The target is Probable 2-phosphosulfolactate phosphatase, from Bacteria.

Target sequence: MTNIRVFATPKEWTEDDVRGSFAIVIDVLRASSTITQALANGAREVVPVATPAEAGEFAVKAGRNDVILGGERDGKQIEGFDLGNSPFEYTREQIAGRTVVFASTNGSPTLVRAKPAEMIVVGCFNNFTAVAAEARKSELDVSVLCSGRNGKFSIEDFVCAGKIVDSLQNGNGIGNDGAQGSLDLFRYYRSQIAEVVRNSYHGKYLAGLGFSDDLDHCSKVDIHQIVPALIEGKIRVTRTNGGS

Starting binder, a 76-residue minibinder: DEKLENMKRYIRIAANEIKEEEGYSKKALEDFKEAYEEFLKEYEEAKKNKESREKFLRLFDRVVELLKALRRSRRR

Structure prediction before any mutation:
């Protein structure tokens, strides 16, 4: 019998906690949603880096003209980058066939830290069903890693984690209080996902910066059927159905 | 040249990051800032002629080494 654990903030887990598990990295606003969108629009790969300088270094070492730097600090595009963190910036015209080097405040560091896991995937509301199916297929213990906001709790990540727990609980054990808590919170809000995202502290901050449309986008369930998977430092679609 | 532009972009991104951070050695920060200013000046010359490009590449390597030293100097 496999277990599902949810870690509500980056401070609640260590690399040993995720070792050997199926890790699902969640950053609903916006890194997980944006990475998923980029790959759905045909990015060859997304390379998460922990800092903006690492993204610049990657571009130098790659020596290729098909590298796009994307990411944010404080919600805004990083100076010198090509794109910010809005999913709407990651159009097919901008990113198809290209390597996206991605530096977000919370999601990118979480992805980098999750390295000891057996499998690492990007989860959000946008690809919920596909991620849940892949987790079931793996037959591994599941670690849901909420990226949070600057080390703190993000309700939208936790509700998304709870939705995943709700989908997986049949045939899987509840592995910690985070899993139980997220499940209960999801069930309380299940018909109000868009409202939860809009009314979250991070959602209000992003709306104040002019990103209200991103909140609506990131709230949509199952608009993508892909599972972005991190393998050897690169996020690619592991179960593509006819394309990259 | 896209190579030179990527090098300038990397160093500028790194410099902007350093401005936002604390805990660096004063000497390491001053050494980096001096090299960074020289690097930016030499970038404009490197776009114009081959000999300046070789000097720019050496300055790039030096700035990268100073950046590494700066990061090692950081204590919390």
């Amino acid at each position: 019998m496999t277990n599902i654990r949810v870690f509500a903030t980056p401070k609640e887990w260590t690399e040993d906690d995720v070792r050997g598990s199926f890790a699902i990295v969640i950053d609903v606003l916006r890194a997980s949603s944006t990475i998923t969108q980029a790959l759905a629009n045909g990015a060859r790969e997304v390379v998460p880096v922990a800092t903006p300088a690492e993204a610049g270094e990657f571009a130098v070492k790659a020596g290729r003209n098909d590298v796009i730097l994307g990411g944010e600090r404080d919600g805004k595009q990083i100076e010198g980058f090509d794109l910010g963190n809005s999913p709407f910036e990651y159009t097919r015209e901008q990113i198809a066939g290209r390597t996206v080097v991605f530096a977000s405040t919370n999601g990118s560091p979480t992805l980098v830290r999750a390295k000891p896991a057996e499998m690492i995937v990007v989860g959000c509301f946008n690809n919920f069903t596909a991620v849940a199916a892949e987790a079931r297929k793996s037959e591994l213990d599941v670690s849901v890693l909420c990226s949070g906001r600057n080390g703190k709790f993000s309700i939208e990540d936790f509700v998304c984690a709870g939705k995943i727990v709700d989908s997986l609980q049949n045939g899987n054990g509840i592995g910690n209080d985070g899993a139980q808590g997220s499940l209960d919170l999801f069930r309380y809000y299940r018909s109000q996902i868009a409202e939860v995202v809009r009314n979250s502290y991070h959602g209000k901050y992003l709306a104040g910066l002019g990103f209200s449309d991103d909140l609506d986008h990131c709230s949509k369930v199952d608009i993508h059927q892909i599972v972005p998977a991190l393998i050897e430092g690169k996020i690619r679609v592991t179960r593509t159905n006819g394309g990259s | 040249d896209e190579k030179l532009e990527n090098m300038k972009r990397y160093i500028r991104i790194a410099a902007n990051e350093i401005k936002e951070e604390e805990g660096y050695s004063k000497k390491a920060l001053e050494d980096f800032k001096e090299a960074y200013e020289e690097f930016l000046k030499e970038y404009e010359e490197a776009k114009k002629n081959k000999e300046s490009r070789e000097k720019f590449l050496r300055l790039f390597d030096r700035v990268v080494e100073l950046l590494k030293a700066l990061r090692r100097s950081r204590r919390r």

Everything said here about structure and binding comes from computer prediction; none of it has been measured.

The first candidate carries four mutations: Asn6→Glu, Met7→Ile, Glu44→Arg and Val63→Ile. In the starting design, Asn6 and Met7 sit on the binder's first helix, where Asn6 rests against the target's Ala59 and Val60 and Met7 against Val60. Glu44 and Val63, on helices 2 and 3, have no steady contact with the target. The candidate is expected to be a much weaker binder, so the starting design remains the incumbent. The model no longer places the binder with confidence, so no new contacts can be read. One plausible factor is the negative charge that Glu6 brings to a largely nonpolar patch.

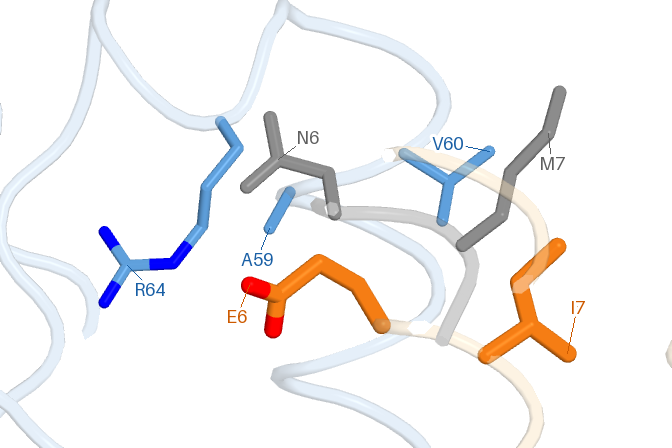
Asn6→Glu and Met7→Ile near the target's Ala59, Val60 and Arg64, with the old side chains in gray, the new ones in orange and the target's residues in blue. Only one of the repeated predictions is pictured each time, with dashes for its possible hydrogen bonds; only those that persist from model to model count as bonds in the text.

Next come Arg9→Asn, Glu17→Tyr and Arg71→His, again on the starting design. Arg9 lies against the target's Leu69 and forms a salt bridge with Asp82. Glu17, further along the same helix, makes only slight contact with Thr51, Pro52 and Ala53, and Arg71 on helix 3 grazes Ala53. Computed binding goes down sharply, and the incumbent stays. The binder shifts on the target: Asn9 has no steady contact, Tyr17 lies against the target's Arg73, and His71 just reaches Thr51. Tyr10 loses Ala53 and Glu57, and Ile13 loses Pro52. Neutral Asn cannot replace the charge pairing of Arg9 with Asp82, which probably contributes.

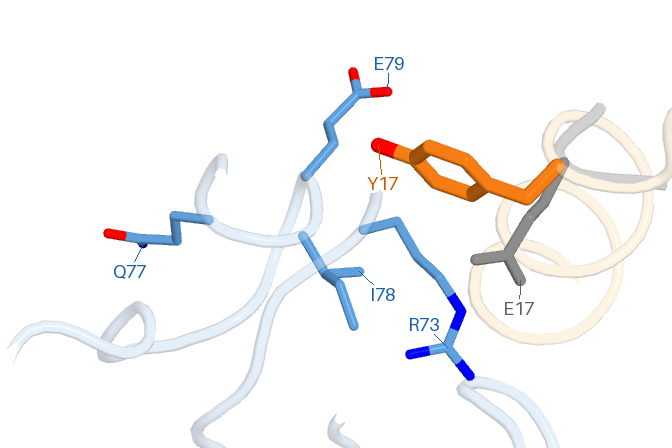
Glu17→Tyr, with the old binder laid onto the new pose, near the target's Arg73, Gln77, Ile78 and Glu79.

The third candidate combines Glu2→Lys, Ile13→Phe and Arg72→Ala. Glu2, near the start of helix 1, has only a light contact with the target's Asn65. Ile13, on the same helix, sits against Pro52 and Phe81, while Arg72 on helix 3 has no steady contact. This one is predicted to bind better, and it becomes the incumbent. Phe13 now touches Pro52, Ala53, Gly56, Leu69, Gly80 and Phe81, and Lys2 settles against Asn65. Arg9 adds a hydrogen bond to the backbone of Gly80, although Asn16 loses its hydrogen bond to Glu79. The larger aromatic side chain at 13 likely helps by covering more nonpolar surface, but the three mutations are not separated.

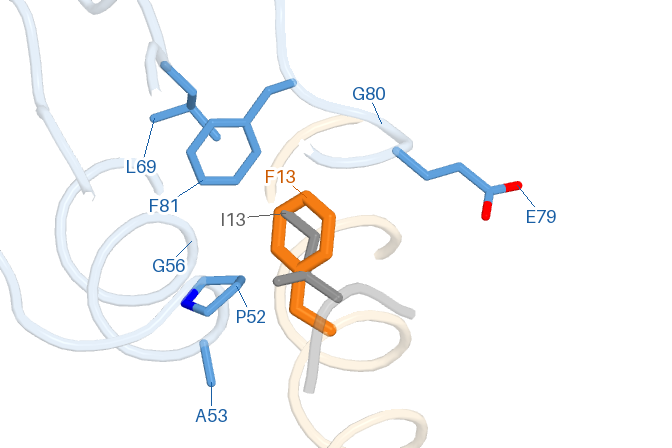
Ile13→Phe near the target's Pro52, Ala53, Gly56, Leu69, Glu79, Gly80 and Phe81.

On that new incumbent, a candidate brings together Met7→Gln, Glu17→Gly and Ser52→Gly. Met7 contacts the target's Val60; Glu17 now lies against Ala53 and hydrogen-bonds to its backbone; the binder's Ser52, on helix 3, has no steady contact. The candidate is predicted to bind far worse and is dropped. The pose moves, leaving Gln7 with a faint contact to Arg64 and Gly17 with little hold on Ala53. Asn6 gains a hydrogen bond to Asp66 and Tyr10 one to the backbone of Val67, but Lys2, Asn6 and Arg9 lose their packing on Asn65, Ala59 and Leu69. Replacing nonpolar Met7 with a polar side chain beside Val60 may be part of the cause.

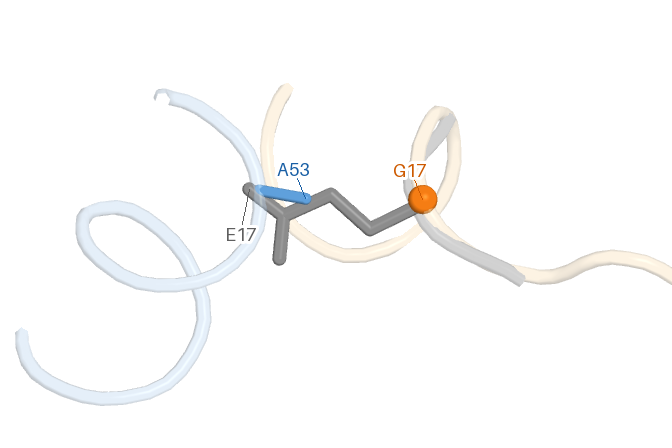
Glu17→Gly, with the old binder laid onto the new pose, near the target's Ala53.

Another candidate has Lys2→Glu, Phe13→Ala and Glu17→Asp. In the incumbent these helix 1 residues touch, in turn, Asn65, the six-residue surface around Pro52 and Phe81, and Ala53. Computed binding drops a long way, and the incumbent is unchanged. The prediction offers no reliable placement from which to read contacts. Ala13 is much smaller than Phe and would leave much of that surface uncovered, a likely contributor.

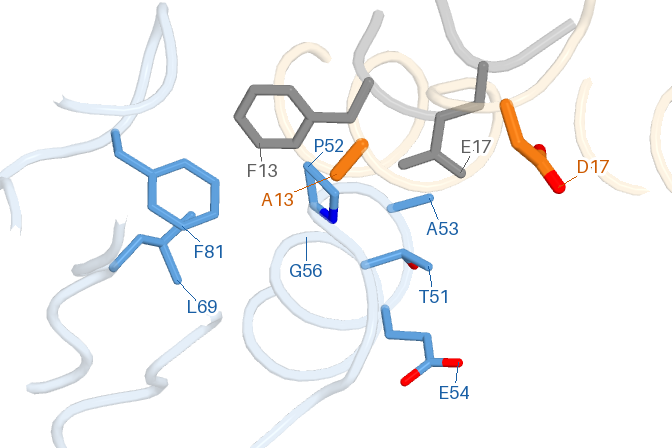
Phe13→Ala and Glu17→Asp, with the variant laid onto the earlier design's pose, near the target's Thr51, Pro52, Ala53, Glu54, Gly56, Leu69 and Phe81.

Lys2→Glu appears again, now with Asn6→Ala and Phe13→Ile. Lys2 rests on the target's Asn65, Asn6 on Ala59, and Phe13 on its broad nonpolar surface. The result is expected to be a far weaker binder, and the incumbent holds. Here the contacts are readable: Glu2 still reaches Asn65, Ala6 touches Val60, and Glu17 gains Pro52. Ile13, however, keeps only Pro52, Gly80 and Phe81, losing Ala53, Gly56 and Leu69. That smaller footprint, from a side chain without an aromatic ring, probably accounts for some of the decline.

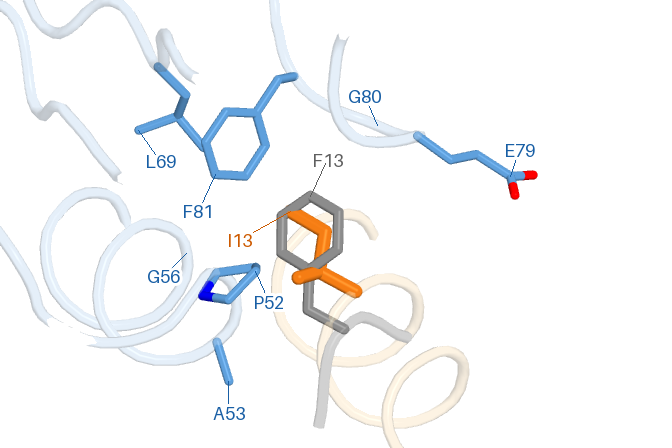
Phe13→Ile near the target's Pro52, Ala53, Gly56, Leu69, Glu79, Gly80 and Phe81.

A group of four follows: Arg9→Tyr, Tyr10→Lys, Ala14→Asp and Glu17→Phe. Arg9 contacts Leu69, Gly80 and Asp82 of the target; Tyr10 lies against Gly56, Glu57 and Val60; Ala14 brushes Ala53, which Glu17 also contacts. The candidate is predicted to bind much worse, leaving the incumbent in place. No trustworthy pose emerges. Tyr9 lacks the positive charge that pairs with Asp82, a reasonable partial explanation.

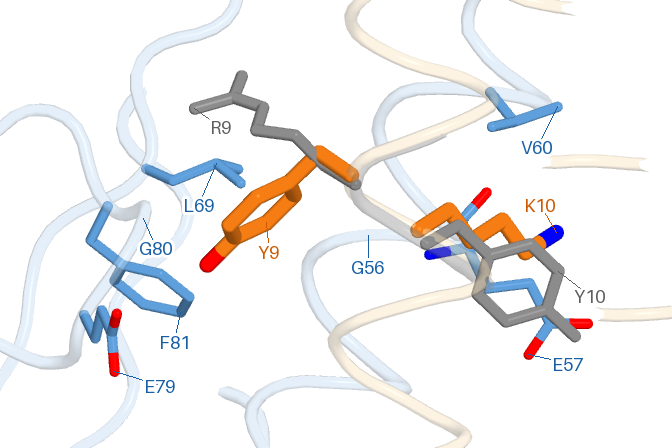
Arg9→Tyr and Tyr10→Lys, with the variant laid onto the earlier design's pose, near the target's Gly56, Glu57, Val60, Leu69, Glu79, Gly80 and Phe81.

Arg9→Tyr returns alongside Lys2→Gln and Phe13→Val. The incumbent's residues at these positions contact Asp82 and its neighbors, Asn65, and the nonpolar surface under Phe13. Computed binding again goes down by a large margin, and nothing is carried forward. The new contacts cannot be trusted. Val13 is nonpolar but smaller than Phe, so reduced coverage may matter here, together with the lost charge at 9.

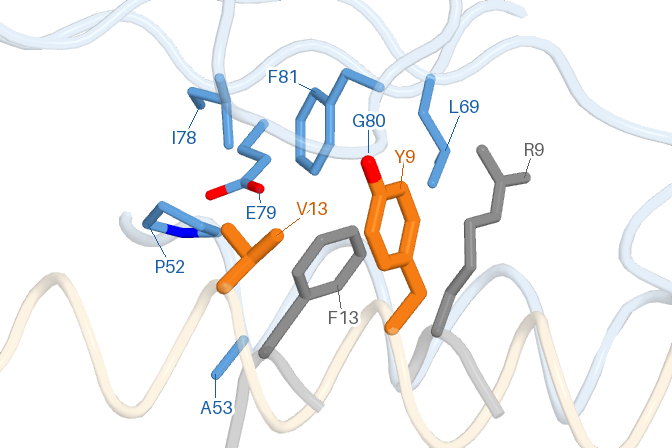
Phe13→Val and Arg9→Tyr near the target's Pro52, Ala53, Leu69, Ile78, Glu79, Gly80 and Phe81.

The next candidate holds Asn6→Glu, Met7→Ile, Phe13→His and Glu17→Tyr. All four positions face the target from helix 1: Asn6 at Ala59, Met7 at Val60, Phe13 over its nonpolar patch and Glu17 at Ala53. It is expected to be a far weaker binder, and the incumbent survives. The model does not settle on a dependable arrangement. His13 is aromatic but more polar than Phe, which may suit these nonpolar neighbors less well.

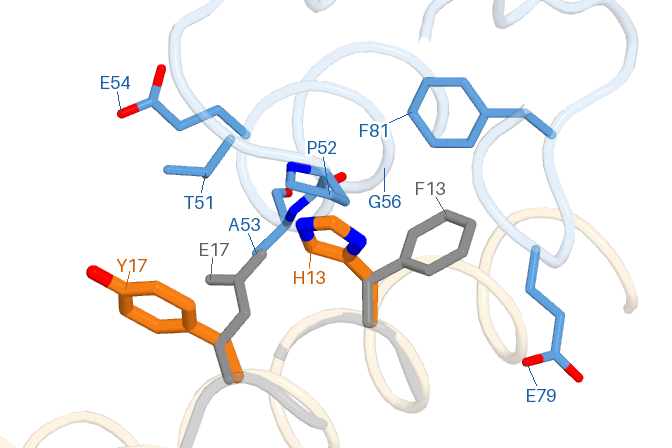
Phe13→His and Glu17→Tyr, with the variant laid onto the earlier design's pose, near the target's Thr51, Pro52, Ala53, Glu54, Gly56, Glu79 and Phe81.

Then come Asn6→Asp, Met7→Val and Arg9→Phe. They replace the contacts with Ala59, with Val60, and with the group of Leu69, Gly80 and Asp82. Predicted binding is much worse, so the incumbent remains. Its replacement contacts are too uncertain to describe. Phe9 could still meet nonpolar Leu69, but it cannot form a salt bridge with Asp82, which is a likely cost.

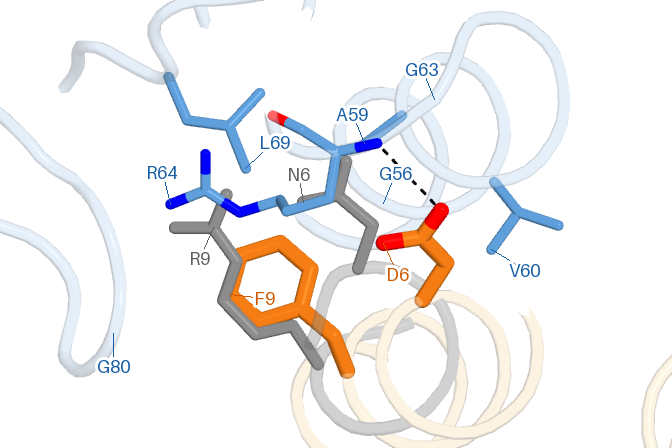
Arg9→Phe and Asn6→Asp near the target's Gly56, Ala59, Val60, Gly63, Arg64, Leu69 and Gly80.

Asn6→Trp, Arg9→Met, Glu17→Gln and Arg71→Leu make up the following candidate. Asn6 sits on the target's Ala59, Arg9 spans Leu69 to Asp82, Glu17 bonds to the backbone of Ala53, and Arg71 only skims Ala53. Computed binding falls heavily, and the incumbent is kept. There is no confident placement to interpret. Met9, like the other uncharged replacements, gives up the pairing with Asp82, though Trp6 is also a drastic increase in size.

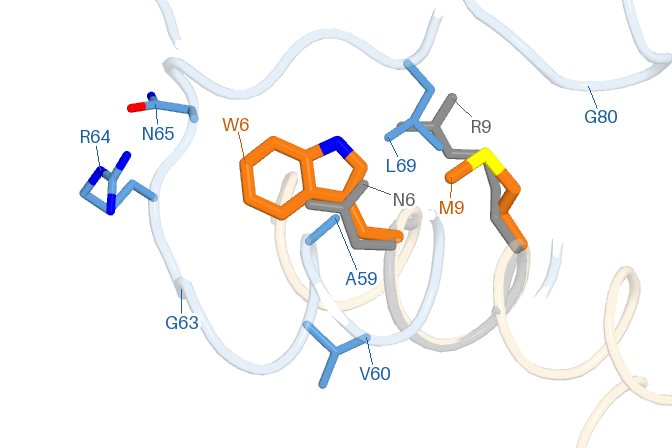
Asn6→Trp and Arg9→Met, with the variant laid onto the earlier design's pose, near the target's Ala59, Val60, Gly63, Arg64, Asn65, Leu69 and Gly80.

A different set of positions is altered in Ile11→Met, Arg12→Ile, Lys19→Tyr and Leu70→Val. The first three are on helix 1 and the fourth on helix 3, and none has a steady target contact in the incumbent. This candidate is predicted to bind better and becomes the new incumbent. The new side chains do not touch the target steadily either, and Glu17 actually loses its packing and hydrogen bond at Ala53. The contacts therefore do not explain the gain.

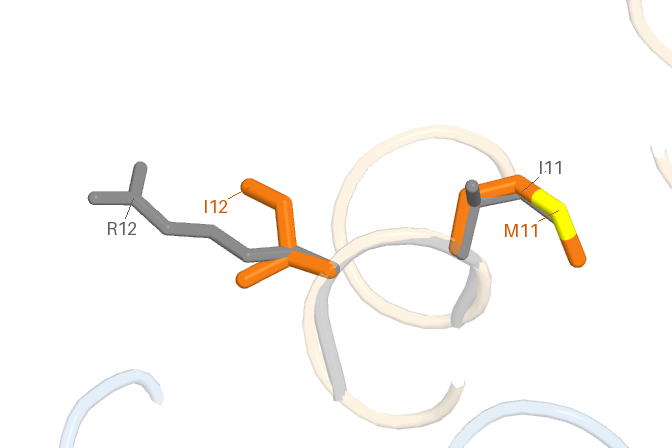
Arg12→Ile and Ile11→Met, with no target residue close enough to be drawn.

Built on this design, the next candidate has Arg9→Ala, Tyr10→Pro, Phe13→Tyr and Ala14→Leu. Arg9 and Phe13 keep their earlier contacts, Tyr10 touches Ala53, Gly56, Glu57 and Val60, and Ala14 lightly meets Ala53. The candidate is expected to bind far less well, and the incumbent stands. The binder's position is left unresolved. Proline is poorly tolerated within a helix, so Pro10 may disturb the very segment that presents these side chains.

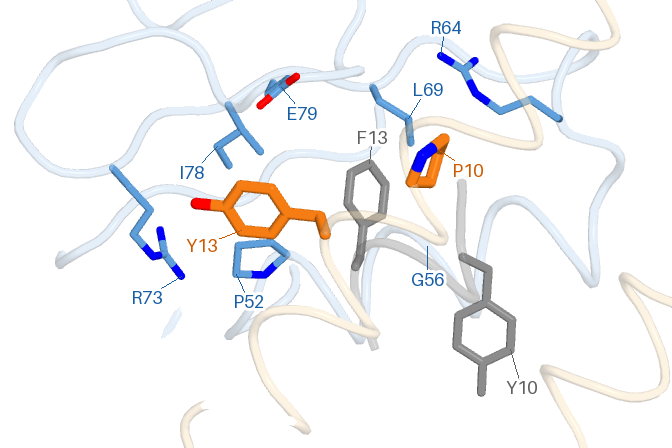
Phe13→Tyr and Tyr10→Pro near the target's Pro52, Gly56, Arg64, Leu69, Arg73, Ile78 and Glu79.

Lys2→His, Arg9→His and Tyr10→Asn are then combined. They alter the contact with Asn65, the polar and nonpolar contacts around Asp82, and the aromatic packing on Gly56 and Val60. Binding is predicted to be much weaker, and the incumbent does not change. Again, no contacts can be assigned with confidence. Asn10 is smaller and has no aromatic ring, so lost packing is a plausible factor.

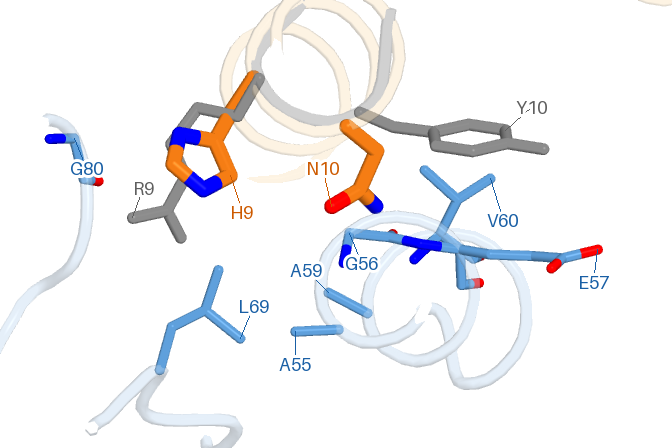
Arg9→His and Tyr10→Asn, with the variant laid onto the earlier design's pose, near the target's Ala55, Gly56, Glu57, Ala59, Val60, Leu69 and Gly80.

Arg9→Asn, Phe13→Arg and Glu20→Arg form another candidate. Arg9 and Phe13 are central contacts in the incumbent, whereas Glu20, also on helix 1, has no steady one. Computed binding goes down greatly, and the incumbent is retained. The modelled interface is not reliable enough to show what replaces the old contacts. Arg13 would put a positive charge against a mostly nonpolar surface, a probable penalty.

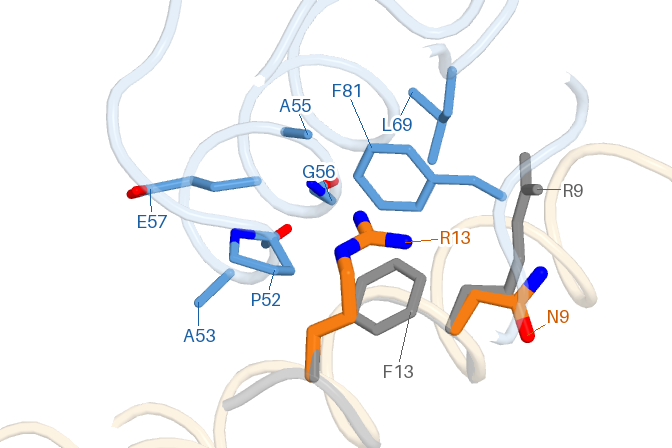
Phe13→Arg and Arg9→Asn, with the variant laid onto the earlier design's pose, near the target's Pro52, Ala53, Ala55, Gly56, Glu57, Leu69 and Phe81.

The best design overall is the one with Ile11→Met, Arg12→Ile, Lys19→Tyr and Leu70→Val added to Glu2→Lys, Ile13→Phe and Arg72→Ala; it is predicted to bind far better than the starting design: DKKLENMKRYMIFAANEIYEEEGYSKKALEDFKEAYEEFLKEYEEAKKNKESREKFLRLFDRVVELLKAVRASRRR

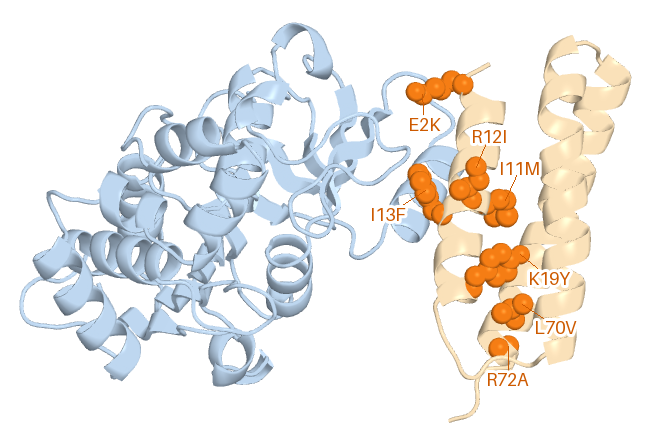
The whole final complex, with the target in pale blue, the binder in pale orange and the side chains that differ from the start as orange spheres.

For this target, the predictions favor a binder whose first helix carries most of the interface. Position 13 wants a large, nonpolar aromatic: Phe covers Pro52, Ala53, Gly56, Leu69, Gly80 and Phe81, while candidates with Ile, Ala, Val, His, Tyr or Arg there all fare worse. Position 9 favors Arg, which combines packing on Leu69 with a hydrogen bond to the backbone of Gly80 and a salt bridge to Asp82; no replacement tried holds up. Tyr10 supplies aromatic packing near Gly56 and Val60, and Lys, Pro and Asn all appear in losing sets.

Around Ala59 and Val60, the predictions favor keeping Asn6 and Met7, and they give no support to an acidic residue at 6 or a polar one at 7. Lys2 suits Asn65, but its own contribution is unclear. Glu17 is less certain still: candidates that change it do poorly, yet the best design loses its steady contact. Phe60, on helix 3, adds packing on the target's Val60 and was never varied. Because every candidate combines several mutations, these are preferences rather than proven single-residue effects. The gain from positions 11, 12, 19 and 70 is also a reminder that residues away from the interface can matter to the prediction without a visible reason.